# Editing a minibinder against an OmpA-like domain

Our target is an OmpA-like domain-containing protein from Janthinobacterium. The binder is a three-helix miniprotein of 63 residues.

Target sequence: MQFIYTQLRRGFLGLFMLGLLAACQSTPETKPLFNAEQVATLTEQGFKQTDEGWELSFTDKLLFDFGASSLTAPSRAAIQKISAALLKVGISHMRVEGHTDNEGAEVLNNKLSLARANVVADAMGVVGIPRGNIVVKGLGMSKPVASNASKAGQAENRRVTVIVSAP

Starting binder: SRFLETVLFREIRRRGGDLDESFRRFSRFLAAEARRRGDPQAVADDAVMEEVFRRFLREEAAQ

Predicted structure:
Amino acid sequence: MQFIYTQLRRGFLGLFMLGLLAACQSTPETKPLFNAEQVATLTEQGFKQTDEGWELSFTDKLLFDFGASSLTAPSRAAIQKISAALLKVGISHMRVEGHTDNEGAEVLNNKLSLARANVVADAMGVVGIPRGNIVVKGLGMSKPVASNASKAGQAENRRVTVIVSAP
Amino acid sequence: SRFLETVLFREIRRRGGDLDESFRRFSRFLAAEARRRGDPQAVADDAVMEEVFRRFLREEAAQ
């Protein structure tokens, strides 16, 4: 009967080792924030990875007519298409940040950047992204990405940025 | 912002011309007013911005 007892002990140790491995496998491990389909979609839509998450920036010149409450027709369509592609793969949370160059009144730049970020966020919401999932910030001139000493750098700083840090 | 949408952009759009340049001229005028008051926040209130904007429009019309 020692052979049967030895087989039962080996089987018990095997179940214990499998149980330990299963418990380790069931322990939450750090998993990617985005699945492969989401990463592919973000990349295809032109988002770049940064310390803030996946970012896509649009210059104000590309986005807006000089009626401050409206996007150009092409820009509205592009934002809605991007937003629909994100939503299709389960990305429904983002931040929209408005930015200015360093010219003029700081408090007016803060108001303008907020208003422009809201217009973009509203367009993203049209395709079904819940508006409450879209965080909007007007950052004025506080976060330049290019030199304000040149007209070209100032034009780059006048932008709206969409940031995806979680689905 | 109520001031941006109901006052500033509505009036600039009604006048015609280059909206971006008109906005920039007002923004510089407002920055000069903030400097005269010694505090950037002195012109942050919408009622104050509207008052300063109405003065800007009068001075533009006199040119």

The site has three parts: a target helix running through Val107, Leu108, Asn109, Lys111, Leu112 and Ala115; the loop leading into it, Glu103 to Ala105; and a neighboring loop, Phe66 to Ser69. The binder starts with mostly hydrophobic side chains against this surface, along with some hydrogen bonds and salt bridges.

Each candidate is made from the running best and compared with it. The structures and effects we discuss come from a structural model, so they are plausible predictions that no experiment has checked.

## L8M

With L8M, predicted binding is essentially unchanged. Leu8, on the binder's first helix, only grazes target Leu108, while the more flexible methionine packs against it. Binder Glu5 also gains a hydrogen bond to target Ser69, and the contact with target Gly67 passes from binder Leu19 to Phe9. None of this adds up to an advantage, so we keep leucine.

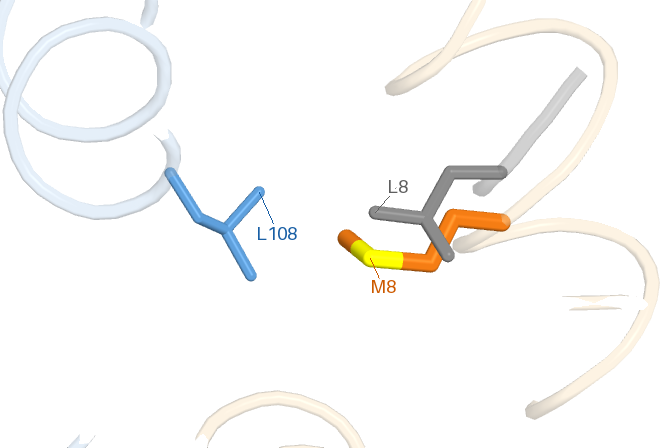
L8M beside target Leu108, with the old side chain in gray, the new one in orange and the target in blue. In every panel, a dashed line is a polar contact in that particular model; the description keeps to bonds found in a majority of the models.

## F9V/D18Y/R24E/D46Q

This combination is computed to be strongly unfavorable, and the model cannot place the binder reliably. In the running best, Phe9 rests on target Leu112, Asp18 brushes Phe66, Arg24 forms salt bridges with Asp101 and Glu103, and Asp46 pairs with Lys111. The edits shrink a hydrophobic side chain, point an acid toward acids and neutralize a salt bridge partner. Any could contribute, and we drop the set.

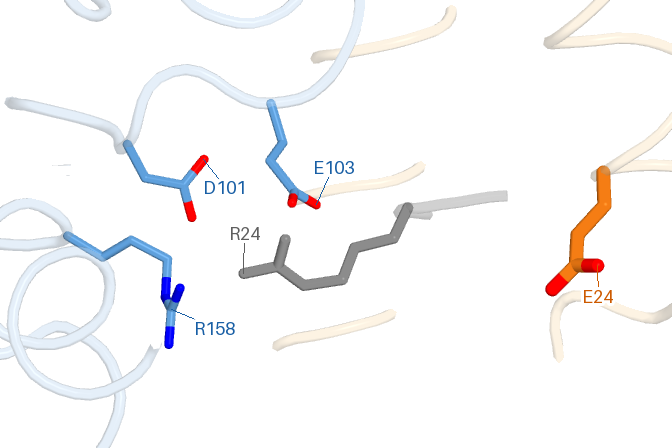
R24E, laid onto the earlier design's pose, with target Asp101, Glu103 and Arg158.

## R24A

Now take R24A alone: predicted binding is about the same. Alanine, on the binder's second helix, gives up the salt bridges to target Asp101 and Glu103, and Phe9 again replaces Leu19 against target Gly67. Why so little cost? The arginine also sits near target Arg158, so repulsion may offset the attraction. Arg24 stays, but appears dispensable.

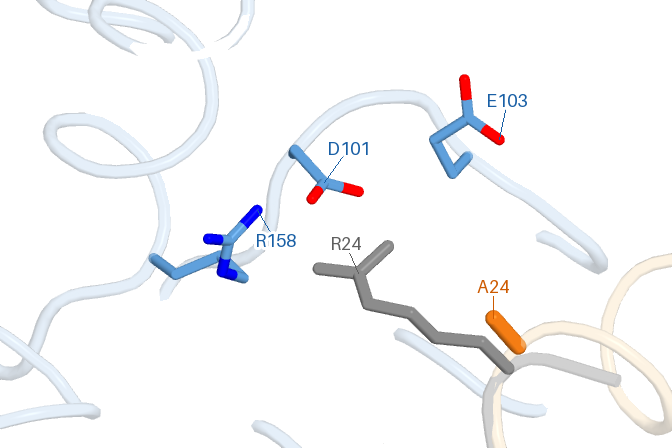
R24A with target Asp101, Glu103 and Arg158.

## S27L/R28D/A31T/V43S

The predicted effect of S27L/R28D/A31T/V43S is strongly negative, leaving no trustworthy pose. Binder Ser27 originally hydrogen bonds to the backbone of target Ala105, Ala31 lies against Gly104 and Ala105, Arg28 skims Glu103 and Gly104, and Val43 skims Val107. Leucine has no side-chain hydrogen bond to offer, and threonine may crowd the loop, though we cannot separate the causes. These edits are discarded.

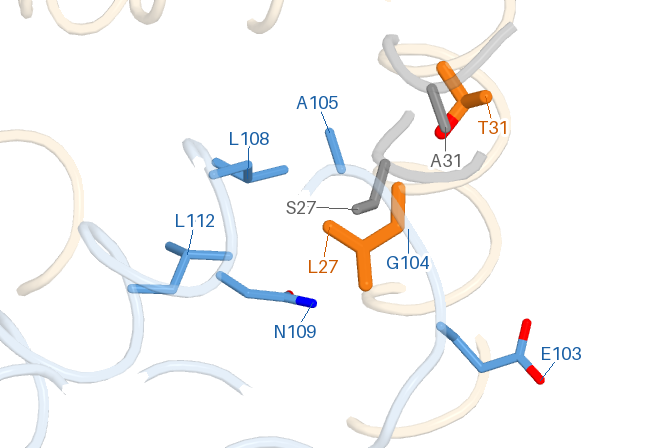
S27L and A31T with target Glu103 to Ala105, Leu108, Asn109 and Leu112.

## I12L

Predicted binding is improved by I12L. Neither side chain at this position in the first helix touches the target consistently, so the contacts do not explain the gain. Leucine generally suits a helix better than the beta-branched isoleucine, and it may help the binder hold its shape. This candidate becomes the running best.

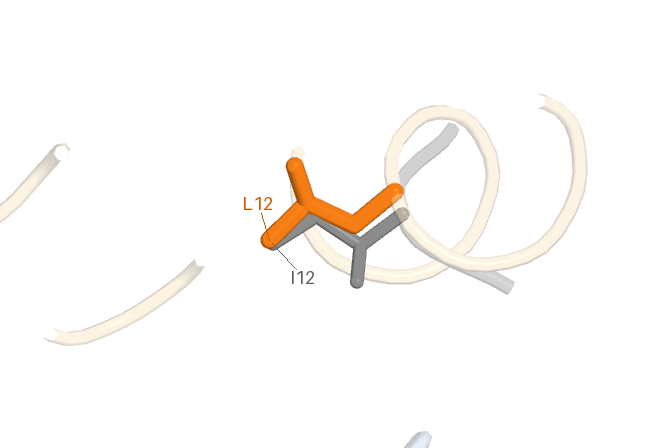
I12L, with no target residue close enough to be drawn.

## R13E

R13E reverses a charge, and the predicted effect is neutral. Arg13, on the first helix, makes only glancing contact with target Gly67 and Ala68, and glutamate makes no lasting contact. Charge here seems to matter little in this design, and we retain arginine.

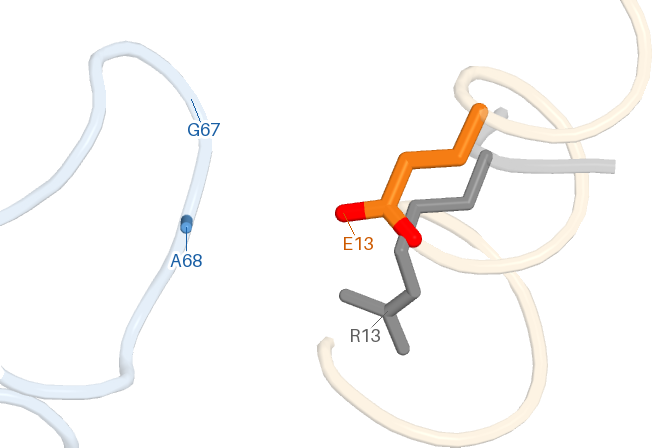
R13E near target Gly67 and Ala68.

## S1Y/L4K/R13Q/F23Y

For S1Y/L4K/R13Q/F23Y, predicted binding is sharply reduced, with no dependable pose. Beforehand, binder Ser1 touches target Lys111, Leu4 packs against Lys111 and Leu112, Arg13 skims the Gly67 loop, and Phe23 covers Leu108 and Leu112. A lysine beside a lysine and a hydroxyl against leucines are both plausible liabilities, but neither is tested alone. We keep none of the edits.

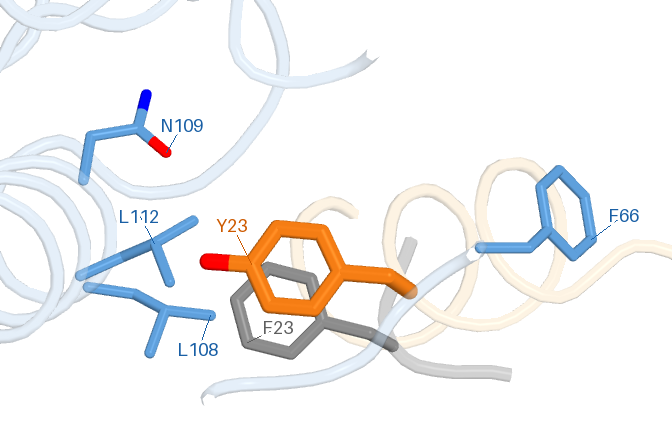
F23Y with target Phe66, Leu108, Asn109 and Leu112.

## A31W

A31W is computed to be unfavorable. Tryptophan, on the second helix, meets the same target residues as alanine, Gly104 and Ala105, so all that bulk finds no new partner. These small loop residues probably suit a close approach by a small side chain. Ala31 remains.

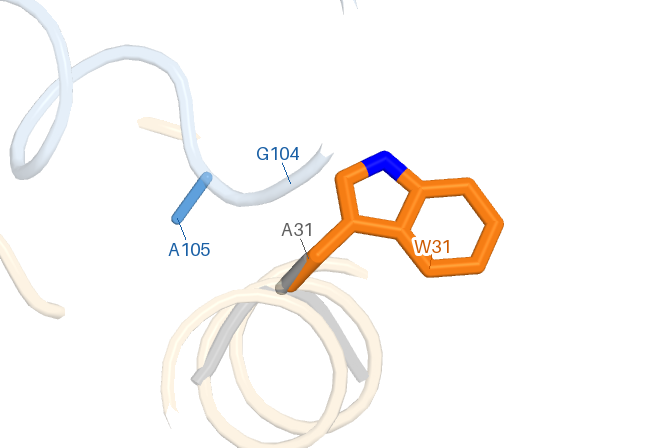
A31W against target Gly104 and Ala105.

## F26W

With F26W, the predicted effect is large and negative. Either ring packs against target Leu108 from the second helix, but look at the neighbor: Met49, on the binder's third helix, loses its contacts with target Val107 and Leu108. The larger ring seems to disrupt the way these helices share the surface. We stay with phenylalanine.

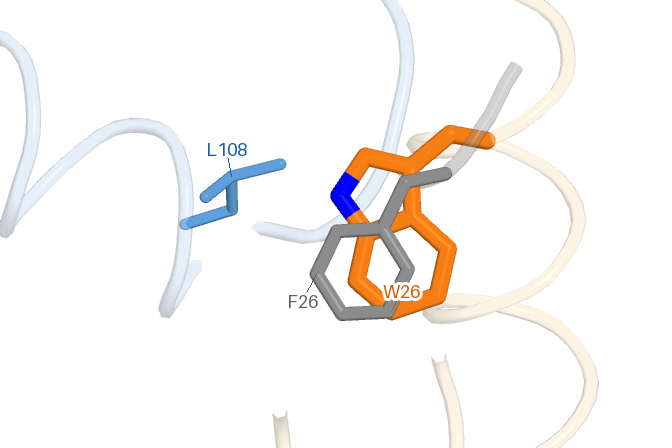
F26W against target Leu108.

## F9Y

F9Y adds just a hydroxyl, and predicted binding is reduced. In the running best, Phe9 reaches from the first helix to target Gly67, Ala68 and Leu112. Tyrosine keeps the loop contacts but loses Leu112. Accommodating the polar group may shift the ring off that leucine, and Phe9 is kept.

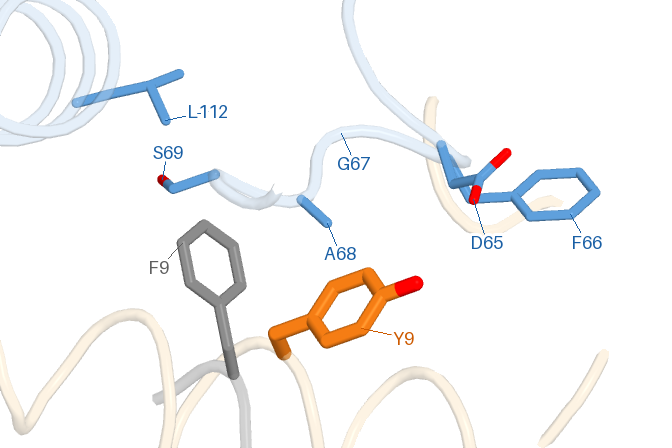
F9Y with target Asp65 to Ser69 and Leu112.

## S1W/L8W/R24W/Q41W

These four tryptophans together are computed to be highly unfavorable, and the binder's placement becomes uncertain. They replace Ser1 against target Lys111, Leu8 at the edge of Leu108, Arg24 with its salt bridges, and Gln41 at the edge of Val107. Since alanine is tolerated at position 24, added bulk is a likelier cause than the lost charge, though we cannot say where. The running best stands.

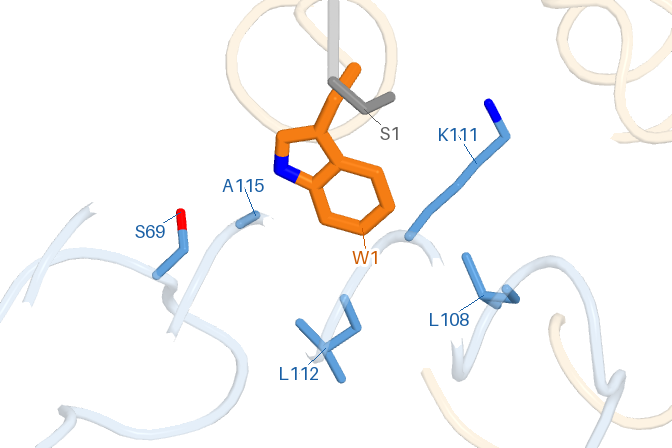
S1W with target Ser69, Leu108, Lys111, Leu112 and Ala115.

## L4A/L8F/F26L/M49R

Predicted binding is greatly reduced by L4A/L8F/F26L/M49R, and no convincing pose emerges. All four binder positions face the target helix: Leu4 on Lys111 and Leu112, Phe26 and more loosely Leu8 on Leu108, and Met49 on Val107, Leu108 and Lys111. The edits reshape this hydrophobic cluster and bring a positive charge near Lys111, and either change could be responsible. We leave them behind.

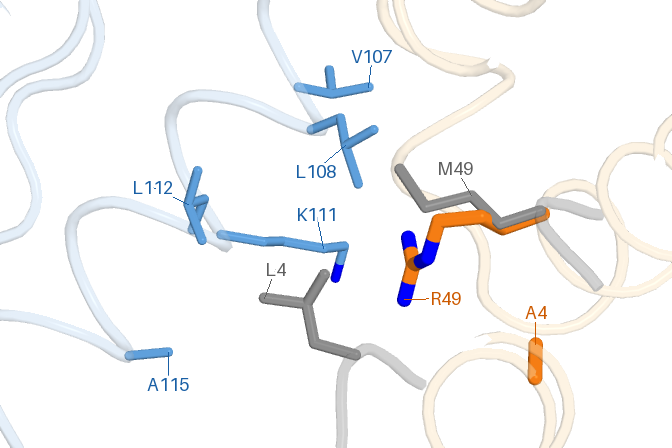
M49R and L4A, laid onto the earlier design's pose, with target Val107, Leu108, Lys111, Leu112 and Ala115.

## S27N

The predicted effect of S27N is positive. Serine, on the second helix, hydrogen bonds only with target Ala105. Asparagine preserves that bonding, adds hydrogen bonds to the Glu103 backbone and to Asn109, and packs against Gly104 and Leu108. Its amide can both donate and accept, which likely suits the polar groups where the loop enters the helix. We carry it forward as the running best.

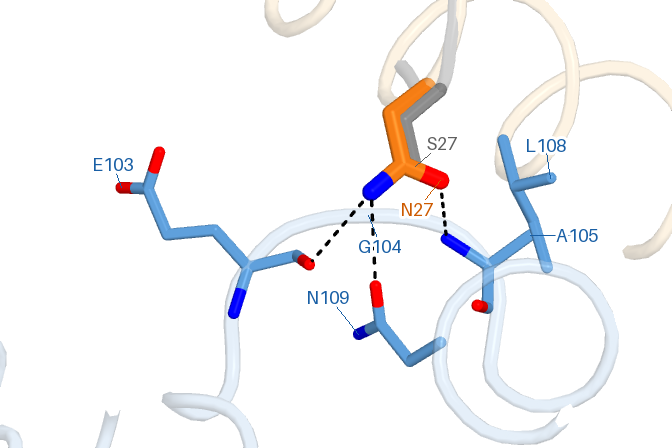
S27N with target Glu103 to Ala105, Leu108 and Asn109.

## R2Y/T6N/L19P/R25K

R2Y/T6N/L19P/R25K is computed to be favorable. Binder positions 2, 6 and 25 have no lasting target contact before or after. Leu19 by now only brushes target Phe66, whereas Pro19 packs against Phe66 and Gly67, and binder Arg13 and Asp20 gain hydrogen bonds to the Gly67 backbone.

Proline fits well at the start of a helix, as here, and may steady the binder against this loop. But no candidate isolates it, so the credit belongs to the set. All four edits enter the running best.

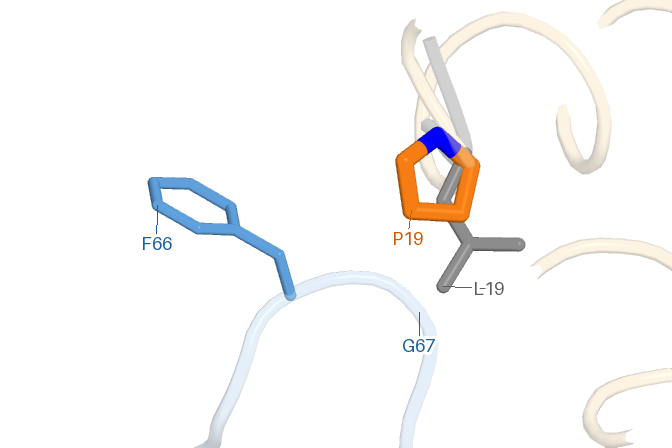
L19P against target Phe66 and Gly67.

## F9V/R13M/N27Y/M49F

With F9V/R13M/N27Y/M49F, the predicted effect is severely negative, and the model finds no reliable arrangement. Valine shortens the side chain spanning target Gly67, Ala68 and Leu112, while methionine cannot reproduce Arg13's bond to Gly67. Tyrosine replaces the compact Asn27 amide, and a rigid ring replaces Met49 against the target helix. With so much disturbed, no single edit takes the blame, and none is kept.

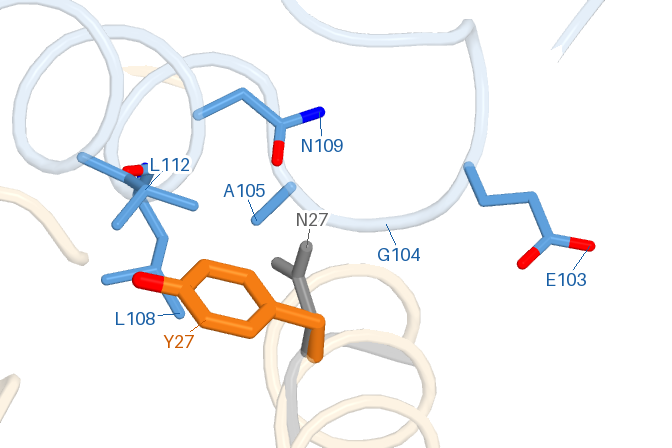
N27Y with target Glu103 to Ala105, Leu108, Asn109 and Leu112.

## R28Q

R28Q leaves predicted binding effectively unchanged. On the second helix, arginine and glutamine alike only skim target Glu103 and Gly104. The positive charge apparently gains little from the nearby acid, and we keep Arg28.

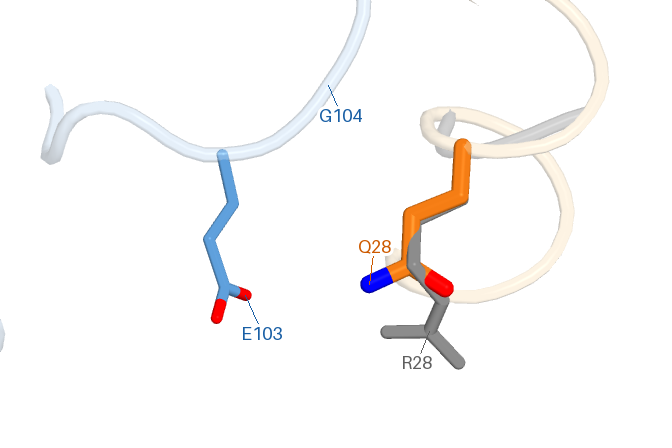
R28Q near target Glu103 and Gly104.

## N27S

Returning to serine with N27S is computed to be unfavorable. The hydrogen bonding to target Ala105 survives, but the bonds to Glu103 and Asn109 disappear, as does this residue's packing against Gly104 and Leu108. Binder Leu8 also slips off Leu108. Asparagine is thus preferred in two different backgrounds, and it stays.

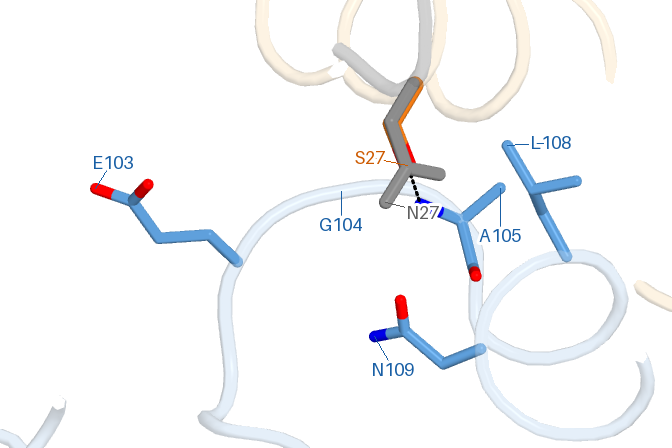
N27S with target Glu103 to Ala105, Leu108 and Asn109.

## S1P

The predicted effect of S1P is negligible. At this stage the binder's N-terminal serine just grazes target Ala115, and proline has no persistent contact. This end of the chain seems to contribute little, so Ser1 remains.

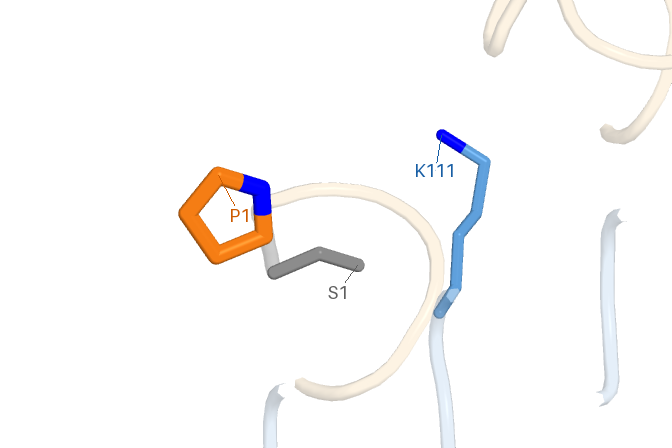
S1P near target Lys111.

## The final design

The best design overall combines I12L, S27N and R2Y/T6N/L19P/R25K. Its predicted binding is greatly improved over the start, and the model is confident in its interface.

Final binder: SYFLENVLFRELRRRGGDPDESFRKFNRFLAAEARRRGDPQAVADDAVMEEVFRRFLREEAAQ

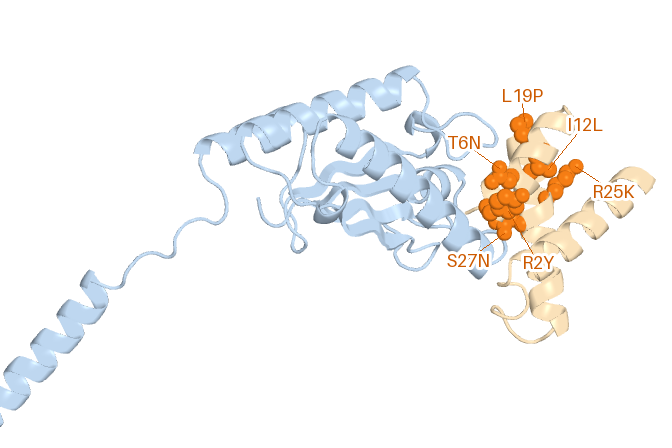
The final complex, with the target in pale blue, the binder in pale orange and the side chains that differ from the start as orange spheres.

## What this target wants

The predictions favor a closely fitted hydrophobic surface over target Val107, Leu108 and Leu112, supplied by binder Leu4, Leu8, Phe9, Phe23, Phe26, Leu30, Ala44 and Met49. Single edits support phenylalanine over tyrosine at position 9 and over tryptophan at 26, while position 8 accepts leucine or methionine.

At the target's Glu103 to Ala105 loop, they favor a small residue at binder position 31 and asparagine at 27, where the amide reaches both the loop backbone and Asn109. At the other loop, the favored design packs Pro19 against target Phe66 and Gly67, with hydrogen bonds from binder Arg13 and Asp20 to Gly67 and from Glu5 to Ser69. Binder Asp46 pairs with target Lys111, though it is never tested alone. Away from the interface, leucine is preferred to isoleucine at position 12.

What should you avoid? The predictions argue against tryptophan at 26 or 31, a hydroxyl on the ring at 9, and changing several packing residues at once. Nor do they give much reason to rely on the charges at 24 and 28. They favor snug packing and well-placed hydrogen bonds, especially to the target's loop backbones.